# Side-chain requirements of a minibinder against pRO-2.5

The target is pRO-2.5, with the sequence: GSEYEIRKALEELKASTAELKRATASLRASTEELKKNPSEDALVENNRLIVEHNAIIVENNRIIAAVLELIVRAIK

The starting minibinder is: MSEEERRRRRDAEEKRRLAQQIYDLAEEIEDDDSPEARRIRELIKEAMEILLDAVEDQPPDREVKADLREIRRRV

Here is the predicted structure of the unmutated complex.
């Protein structure tokens, strides 16, 4: 039923949010390393983490919207 | 405006639209004492806690956060 779908989506959101928190921490650490020890390898890694972080943000937002939409349907 | 900025605006607008719909609908069932309405309100309250945690790790969207907090308060 609708409650099951909402709870399933909420579990996905919790997992995605945890992933986002880890990606934010990794990007922050990479940025600090790049500031302290500029190198081509550090720059490449930082760019990789920026791309990954953006992708995780996009997915997190998609899941947030899906949760909100499921709630709208459940009340209507 | 960059493509990423346009996407962020669309995402924020969609979240605000859906949150406003939820707020209006939750008001409609606020005084409904049926078991079904109470169960839905409890589910919404649980969902708002998780949603607020998620939006705190996003670029700030004060309007979305305000709407979610108000829904949580009223259910």
């Amino acid at each position: 039923g609708s409650e099951y779908e909402i709870r399933k989506a909420l579990e996905e959101l919790k997992a995605s949010t945890a992933e986002l928190k880890r990606a934010t921490a990794s990007l922050r650490a990479s940025t600090e390393e790049l500031k302290k020890n500029p190198s081509e390898d550090a720059l490449v890694e930082n760019n990789r983490l920026i791309v990954e972080h953006n992708a995780i943000i996009v997915e997190n937002n998609r899941i947030i919207a899906a949760v909100l939409e499921l709630i709208v349907r459940a009340i209507k | 405006m960059s493509e990423e900025e346009r996407r962020r605006r669309r995402d924020a607008e969609e979240k605000r639209r859906l949150a406003q719909q939820i707020y209006d609908l939750a008001e409609e069932i606020e005084d409904d004492d049926s078991p079904e309405a109470r169960r839905i309100r409890e589910l919404i309250k649980e969902a708002m806690e998780i949603l607020l945690d998620a939006v705190e790790d996003q670029p700030p969207d004060r309007e979305v956060k305000a709407d979610l907090r108000e829904i949580r308060r009223r259910v």

All structures here come from modelling, and the effects on binding are predicted from those structures rather than measured.

## Nonpolar contacts on the first two binder helices

The first step changes I to E at binder position 50, where the isoleucine on helix 2 lies against target L10, L13 and K14. The predicted loss is large, so the starting design remains the template, the best design so far on which each step builds. The variant cannot be placed on the target with confidence, probably because burying a carboxylate beside two leucines is costly, even with a lysine nearby.

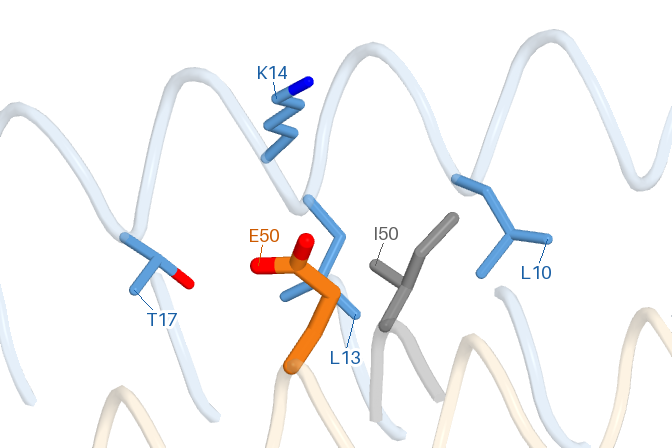
I to E at position 50, with the old side chain gray, the new one orange, and target L10, L13, K14 and T17 blue. These views use one predicted model apiece and draw its polar contacts as dashes; the description keeps to bonds found in a majority of the models.

On helix 1, binder L25 touches target V72, I75 and K76. Changing L to G at position 25 brings a predicted gain, and the edit enters the template. The glycine only grazes I75, while binder L18 now reaches target V72. Removing bulk may let the helix settle better against the target's C-terminal end.

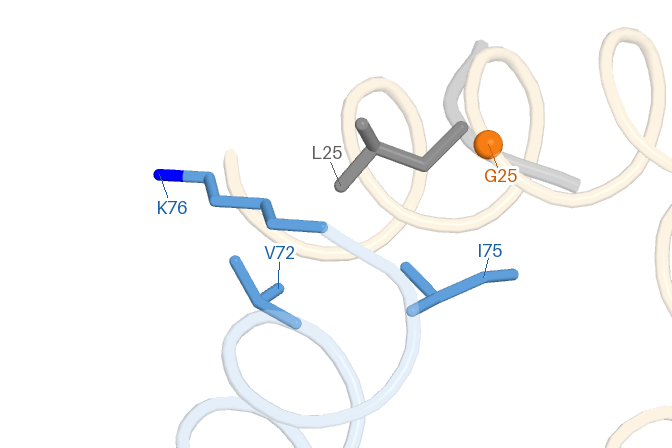
L to G at position 25, beside target V72, I75 and K76.

The next step combines D to E at position 11, L to G at position 18 and M to Q at position 48. Binder L18 rests on target L68, E69 and V72, whereas D11 and M48 only brush target N61 and I71, respectively. A large predicted loss follows, and the edits are dropped. No reliable bound arrangement emerges. Removal of the leucine is a plausible cause, although its effect is not isolated.

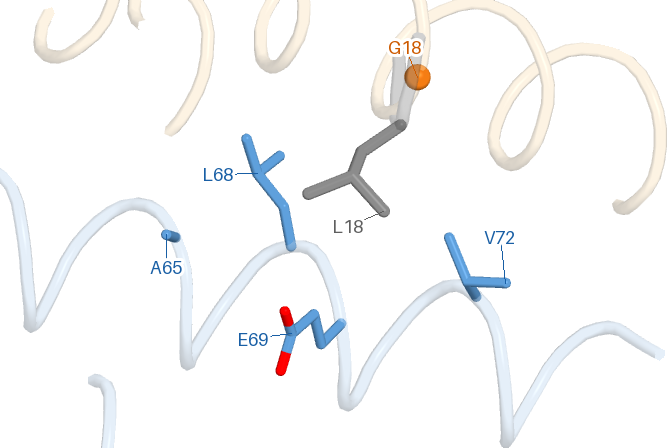
L to G at position 18, with the variant laid onto the template's pose near target A65, L68, E69 and V72.

Binder R17 has no lasting contact with the target. Changing R to E at position 17 leaves the prediction essentially unchanged, and the template keeps its arginine. The glutamate also finds no partner, which probably explains why the charge reversal is tolerated.

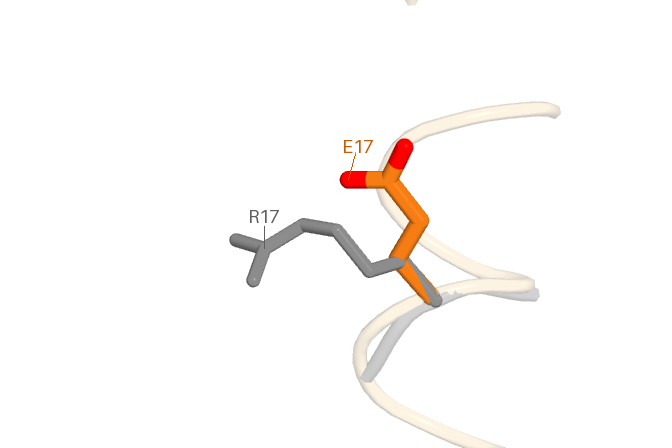
R to E at position 17, with no target residue near enough to be drawn.

## Helix 2 along the target's N-terminal helix

Binder L43 sits against target E3, I6 and R7. Changing L to F at position 43 produces a large predicted loss and is not retained. The ring meets the same residues, but contacts disappear elsewhere: binder I29 with target I75, binder I44 with target I71, and binder D57 with target L20. The larger, stiffer side chain may shift the whole binder.

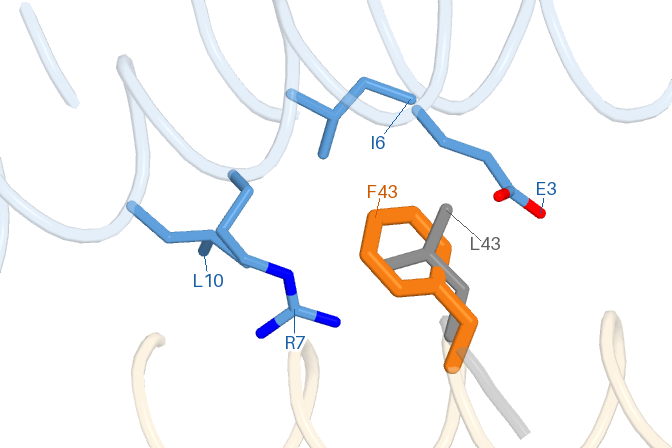
L to F at position 43, beside target E3, I6, R7 and L10.

Further along the helix, the edit is A to W at position 54, where the methyl group fits among target L13, T17 and I64. The result is a large predicted loss, and alanine stays. The modelling finds no convincing placement for this variant, suggesting that the space cannot hold an indole ring.

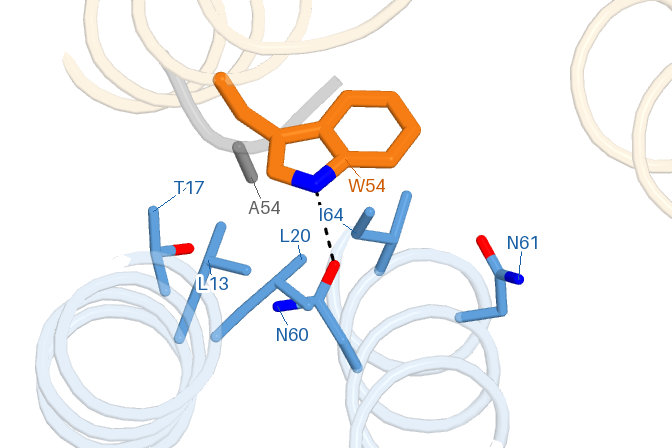
A to W at position 54, among target L13, T17, L20, N60, N61 and I64.

## The surface around target I64, L68 and I71

One step joins K to F at position 15, D to E at position 53 and D to A at position 67. Binder K15 hydrogen-bonds to target N61 and lies along I64 and L68. Binder D53 forms a salt bridge with target K21, and binder D67, on helix 3, has no steady target contact. Together the edits give a predicted gain, and all three pass into the template.

F15 covers target N61, I64, A65 and L68, E53 keeps the salt bridge while also leaning against K21, and A67 stays out of the interface. An aromatic ring plausibly suits this largely nonpolar patch better than lysine does, but the gain cannot be assigned to any one edit.

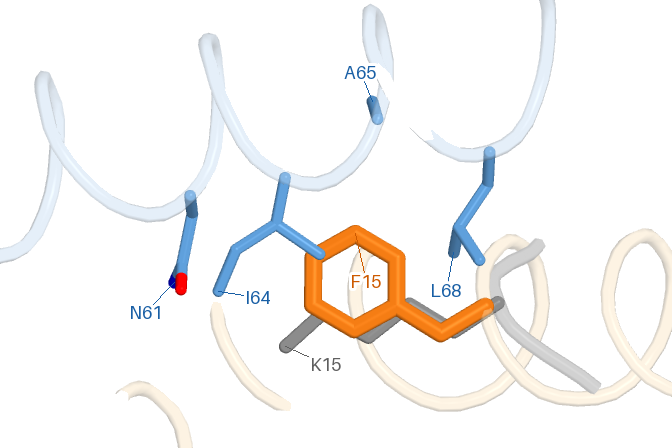
K to F at position 15, facing target N61, I64, A65 and L68.

Binder A47 touches only target L10. With A to M at position 47, the design suffers a large predicted loss, and the template stands. Methionine extends to target V67, L68 and I71, and binder E46 and D57 also add contacts. However, binder F15, L18 and I29 lose their hold on target L68, V72 and I75, respectively. The longer side chain seems to wedge helix 1 away, at a cost that outweighs its added contacts.

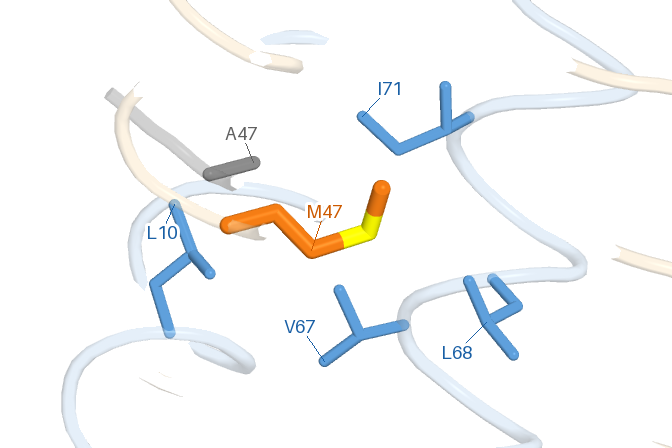
A to M at position 47, among target L10, V67, L68 and I71.

The following step changes A to G at position 54, removing the methyl group that meets target L13, T17 and I64. This gives a predicted loss and is set aside. Glycine only skims T17, while binder L51 parts from target V67 and binder E53 no longer leans against target K21. Taken with the tryptophan result, this suggests a small cavity that alanine fills well. Glycine may also loosen the helix.

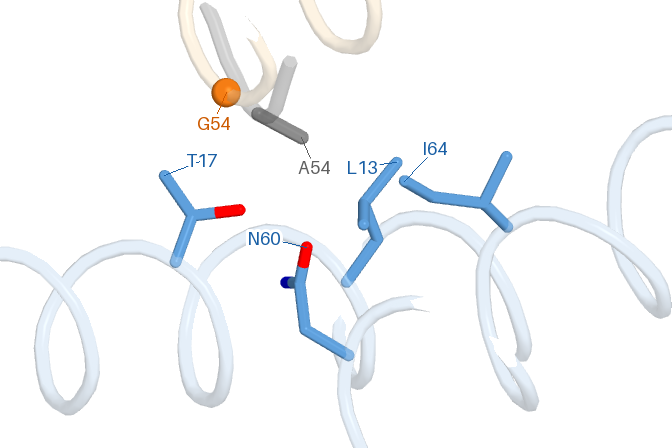
A to G at position 54, near target L13, T17, N60 and I64.

Binder I44 presses against target I71 and I75. Shortening it, I to A at position 44, causes a large predicted loss, so isoleucine remains. Alanine hardly reaches I71, and although binder I40 picks up target A74 and I75, this apparently cannot replace the missing hydrophobic bulk.

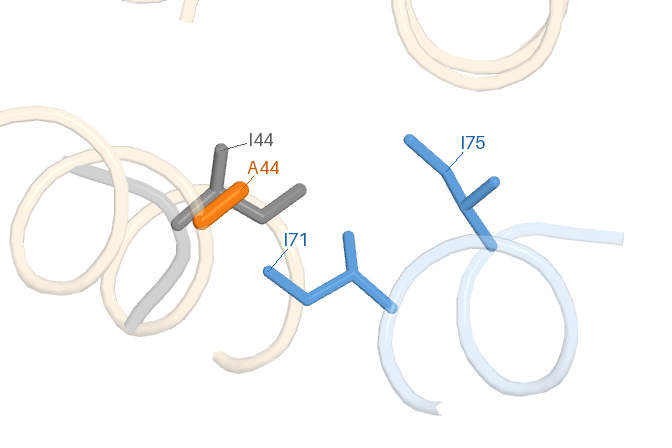
I to A at position 44, opposite target I71 and I75.

## Helix 2 from position 50 to position 57

Three edits come together: G to M at position 25, I to M at position 50 and E to G at position 53. In the template, G25 grazes target I75, I50 spans target L10, L13 and K14, and E53 pairs with target K21. The combination is discarded after a large predicted loss.

M25 reaches target I75 and K76, M50 holds only L10, and G53 loses the salt bridge. Binder L18 and Q21 also leave target V72, and binder I29 leaves target I75. These changes fit the idea that bulk at position 25 displaces helix 1, though any of the edits could contribute.

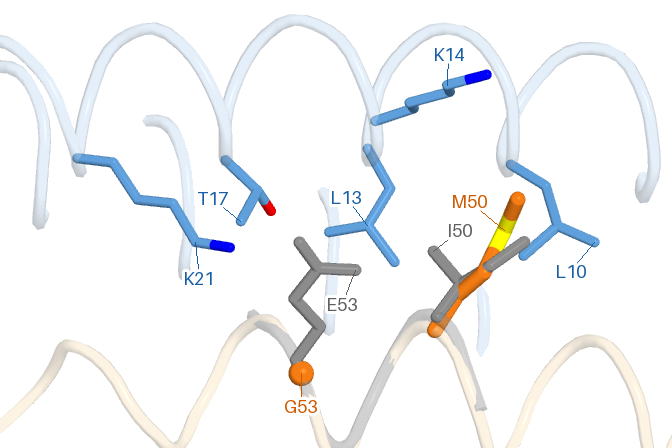
I to M at position 50 and E to G at position 53, with target L10, L13, K14, T17 and K21.

A single edit, I to Q at position 50, again replaces the side chain spanning target L10, L13 and K14. The outcome is a predicted loss, and the template is unchanged. Glutamine retains only L10, and binder A54 loses target L13. Since neither glutamine nor glutamate matches isoleucine, and methionine covers less of the patch, the site appears to prefer a branched, nonpolar residue.

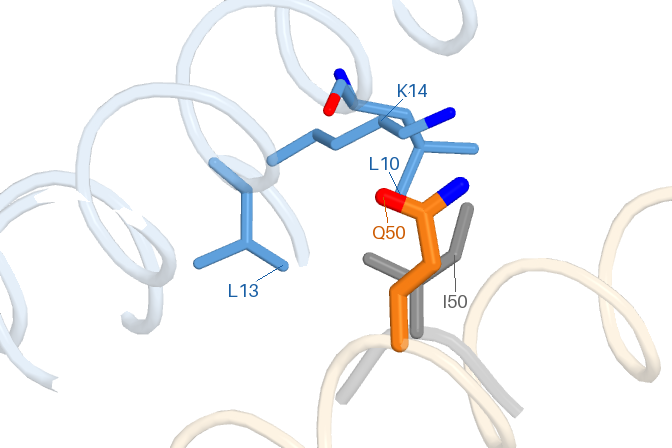
I to Q at position 50, beside target L10, L13 and K14.

Binder D57 touches target L20 and forms a salt bridge with K21. Changing D to A at position 57 is predicted to be about neutral and is not carried forward. Alanine contacts both L20 and K21, so the salt bridge may be worth little here, or nonpolar contact may compensate for it.

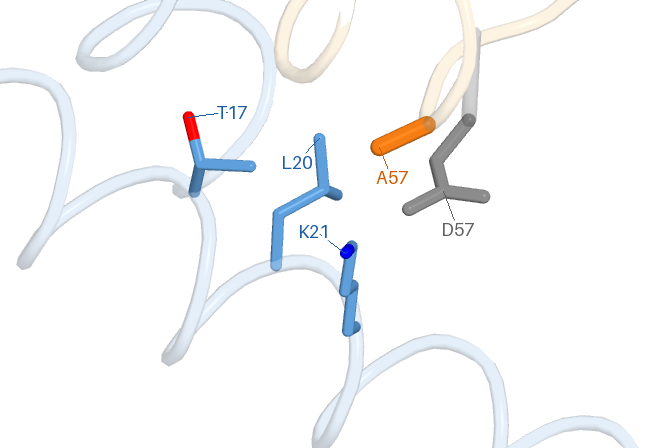
D to A at position 57, near target T17, L20 and K21.

The next edit, L to A at position 51, concerns a leucine that bridges target L13, I64, V67 and L68. A large predicted loss keeps it out of the template. Alanine holds only I64. Binder L18 and E46 find some new partners, but L18 leaves target V72, binder F15 leaves target L68, and binder D11 loses its hydrogen bond to target N61. The leucine probably both fills the core and helps to seat helix 1.

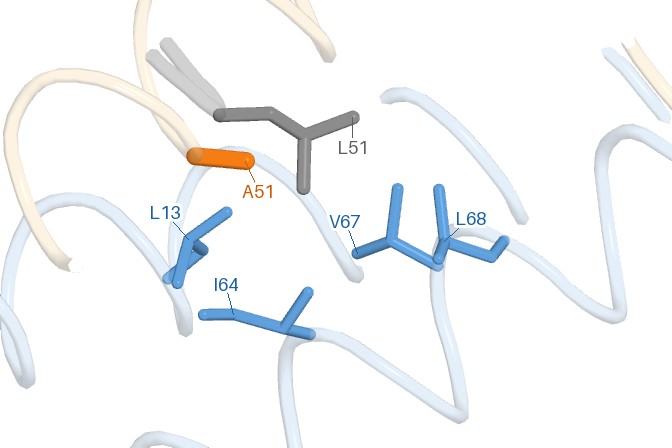
L to A at position 51, among target L13, I64, V67 and L68.

## The polar edge near target N54 and N61

This step combines E to A at position 4, E to D at position 53 and Q to L at position 58. Binder E4 hydrogen-bonds to target N54, and E53 pairs with target K21. Q58, in a binder loop, touches target L20 and hydrogen-bonds to N60 and N61. The prediction shows no appreciable change, and the template is kept. A4 has no steady partner, D53 preserves the salt bridge, and L58 lies against target L20 and I57. New nonpolar contact may offset the lost hydrogen bonds, or those bonds may contribute little.

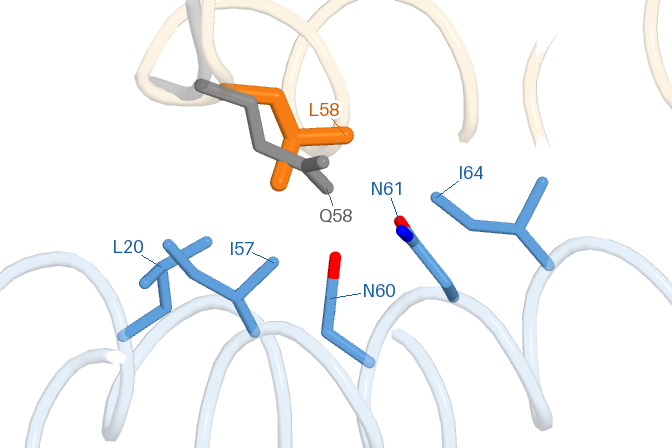
Q to L at position 58, with target L20, I57, N60, N61 and I64.

Changing E to R at position 4 reverses the charge of the residue that hydrogen-bonds to target N54. Neither gain nor loss is predicted, and glutamate stays. Arginine rests against N54 without the hydrogen bond, which suggests that this peripheral position is permissive.

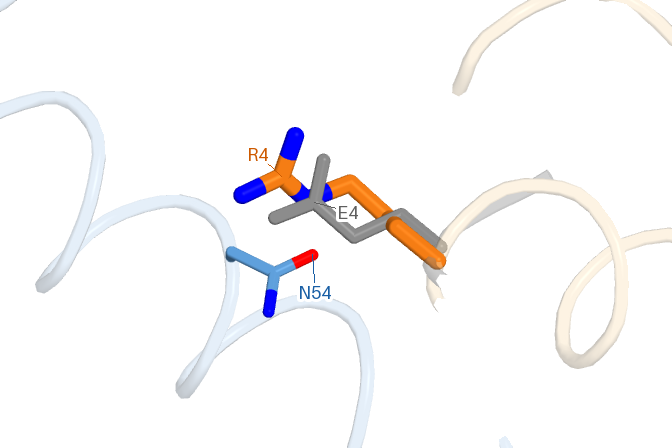
E to R at position 4, beside target N54.

Another step makes D to T at position 11, A to W at position 26 and M to Q at position 48. Binder D11 hydrogen-bonds to target N61, while A26 and M48 lie at the margins of target I75 and I71, respectively. The predicted loss is large, and none of the edits is adopted.

T11 touches N61 without the hydrogen bond, W26 still scarcely meets I75, and Q48 has no steady contact. Binder P59 gains target I57, but binder R7, L18 and I22 lose target V58, V72 and L68, respectively. Helix 1 seems to be disturbed, although the contacts do not reveal which edit is responsible.

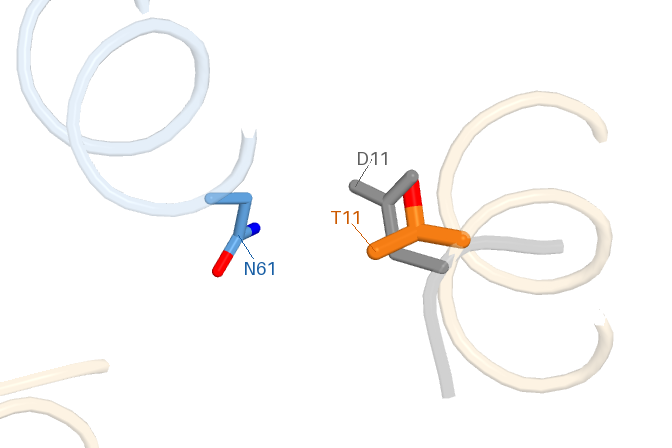
D to T at position 11, beside target N61.

## The interface as a whole

The best design carries K to F at position 15, L to G at position 25, D to E at position 53 and D to A at position 67. It shows a predicted gain over the start, and its interface is modelled with confidence.

Its sequence is: MSEEERRRRRDAEEFRRLAQQIYDGAEEIEDDDSPEARRIRELIKEAMEILLEAVEDQPPDREVKAALREIRRRV

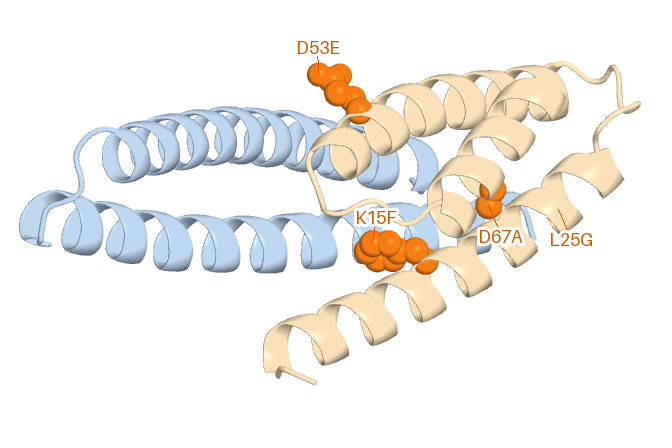
The final complex, with the target pale blue, the binder pale orange and the side chains that differ from the start as orange spheres.

Against pRO-2.5, the predictions favor a closely fitted hydrophobic face on binder helix 2, with branched aliphatic residues at positions 43, 44, 50 and 51 and alanines at 47 and 54. On helix 1, they favor glycine over leucine at 25, alongside nonpolar cover of target I64, L68, I71 and V72. Binder F15, L18 and I22 supply that cover, though none is tested alone. An acidic residue at 53 maintains the modelled salt bridge to target K21, while positions 4, 17 and 57, and perhaps 58, tolerate change.

The edits to avoid, on these predictions, are those that put a polar residue at 50, shorten 44 or 51, enlarge 43, 47 or 54, or place glycine at 54 and probably at 18. Extra contacts at one position appear to offer little if they unseat either binder helix.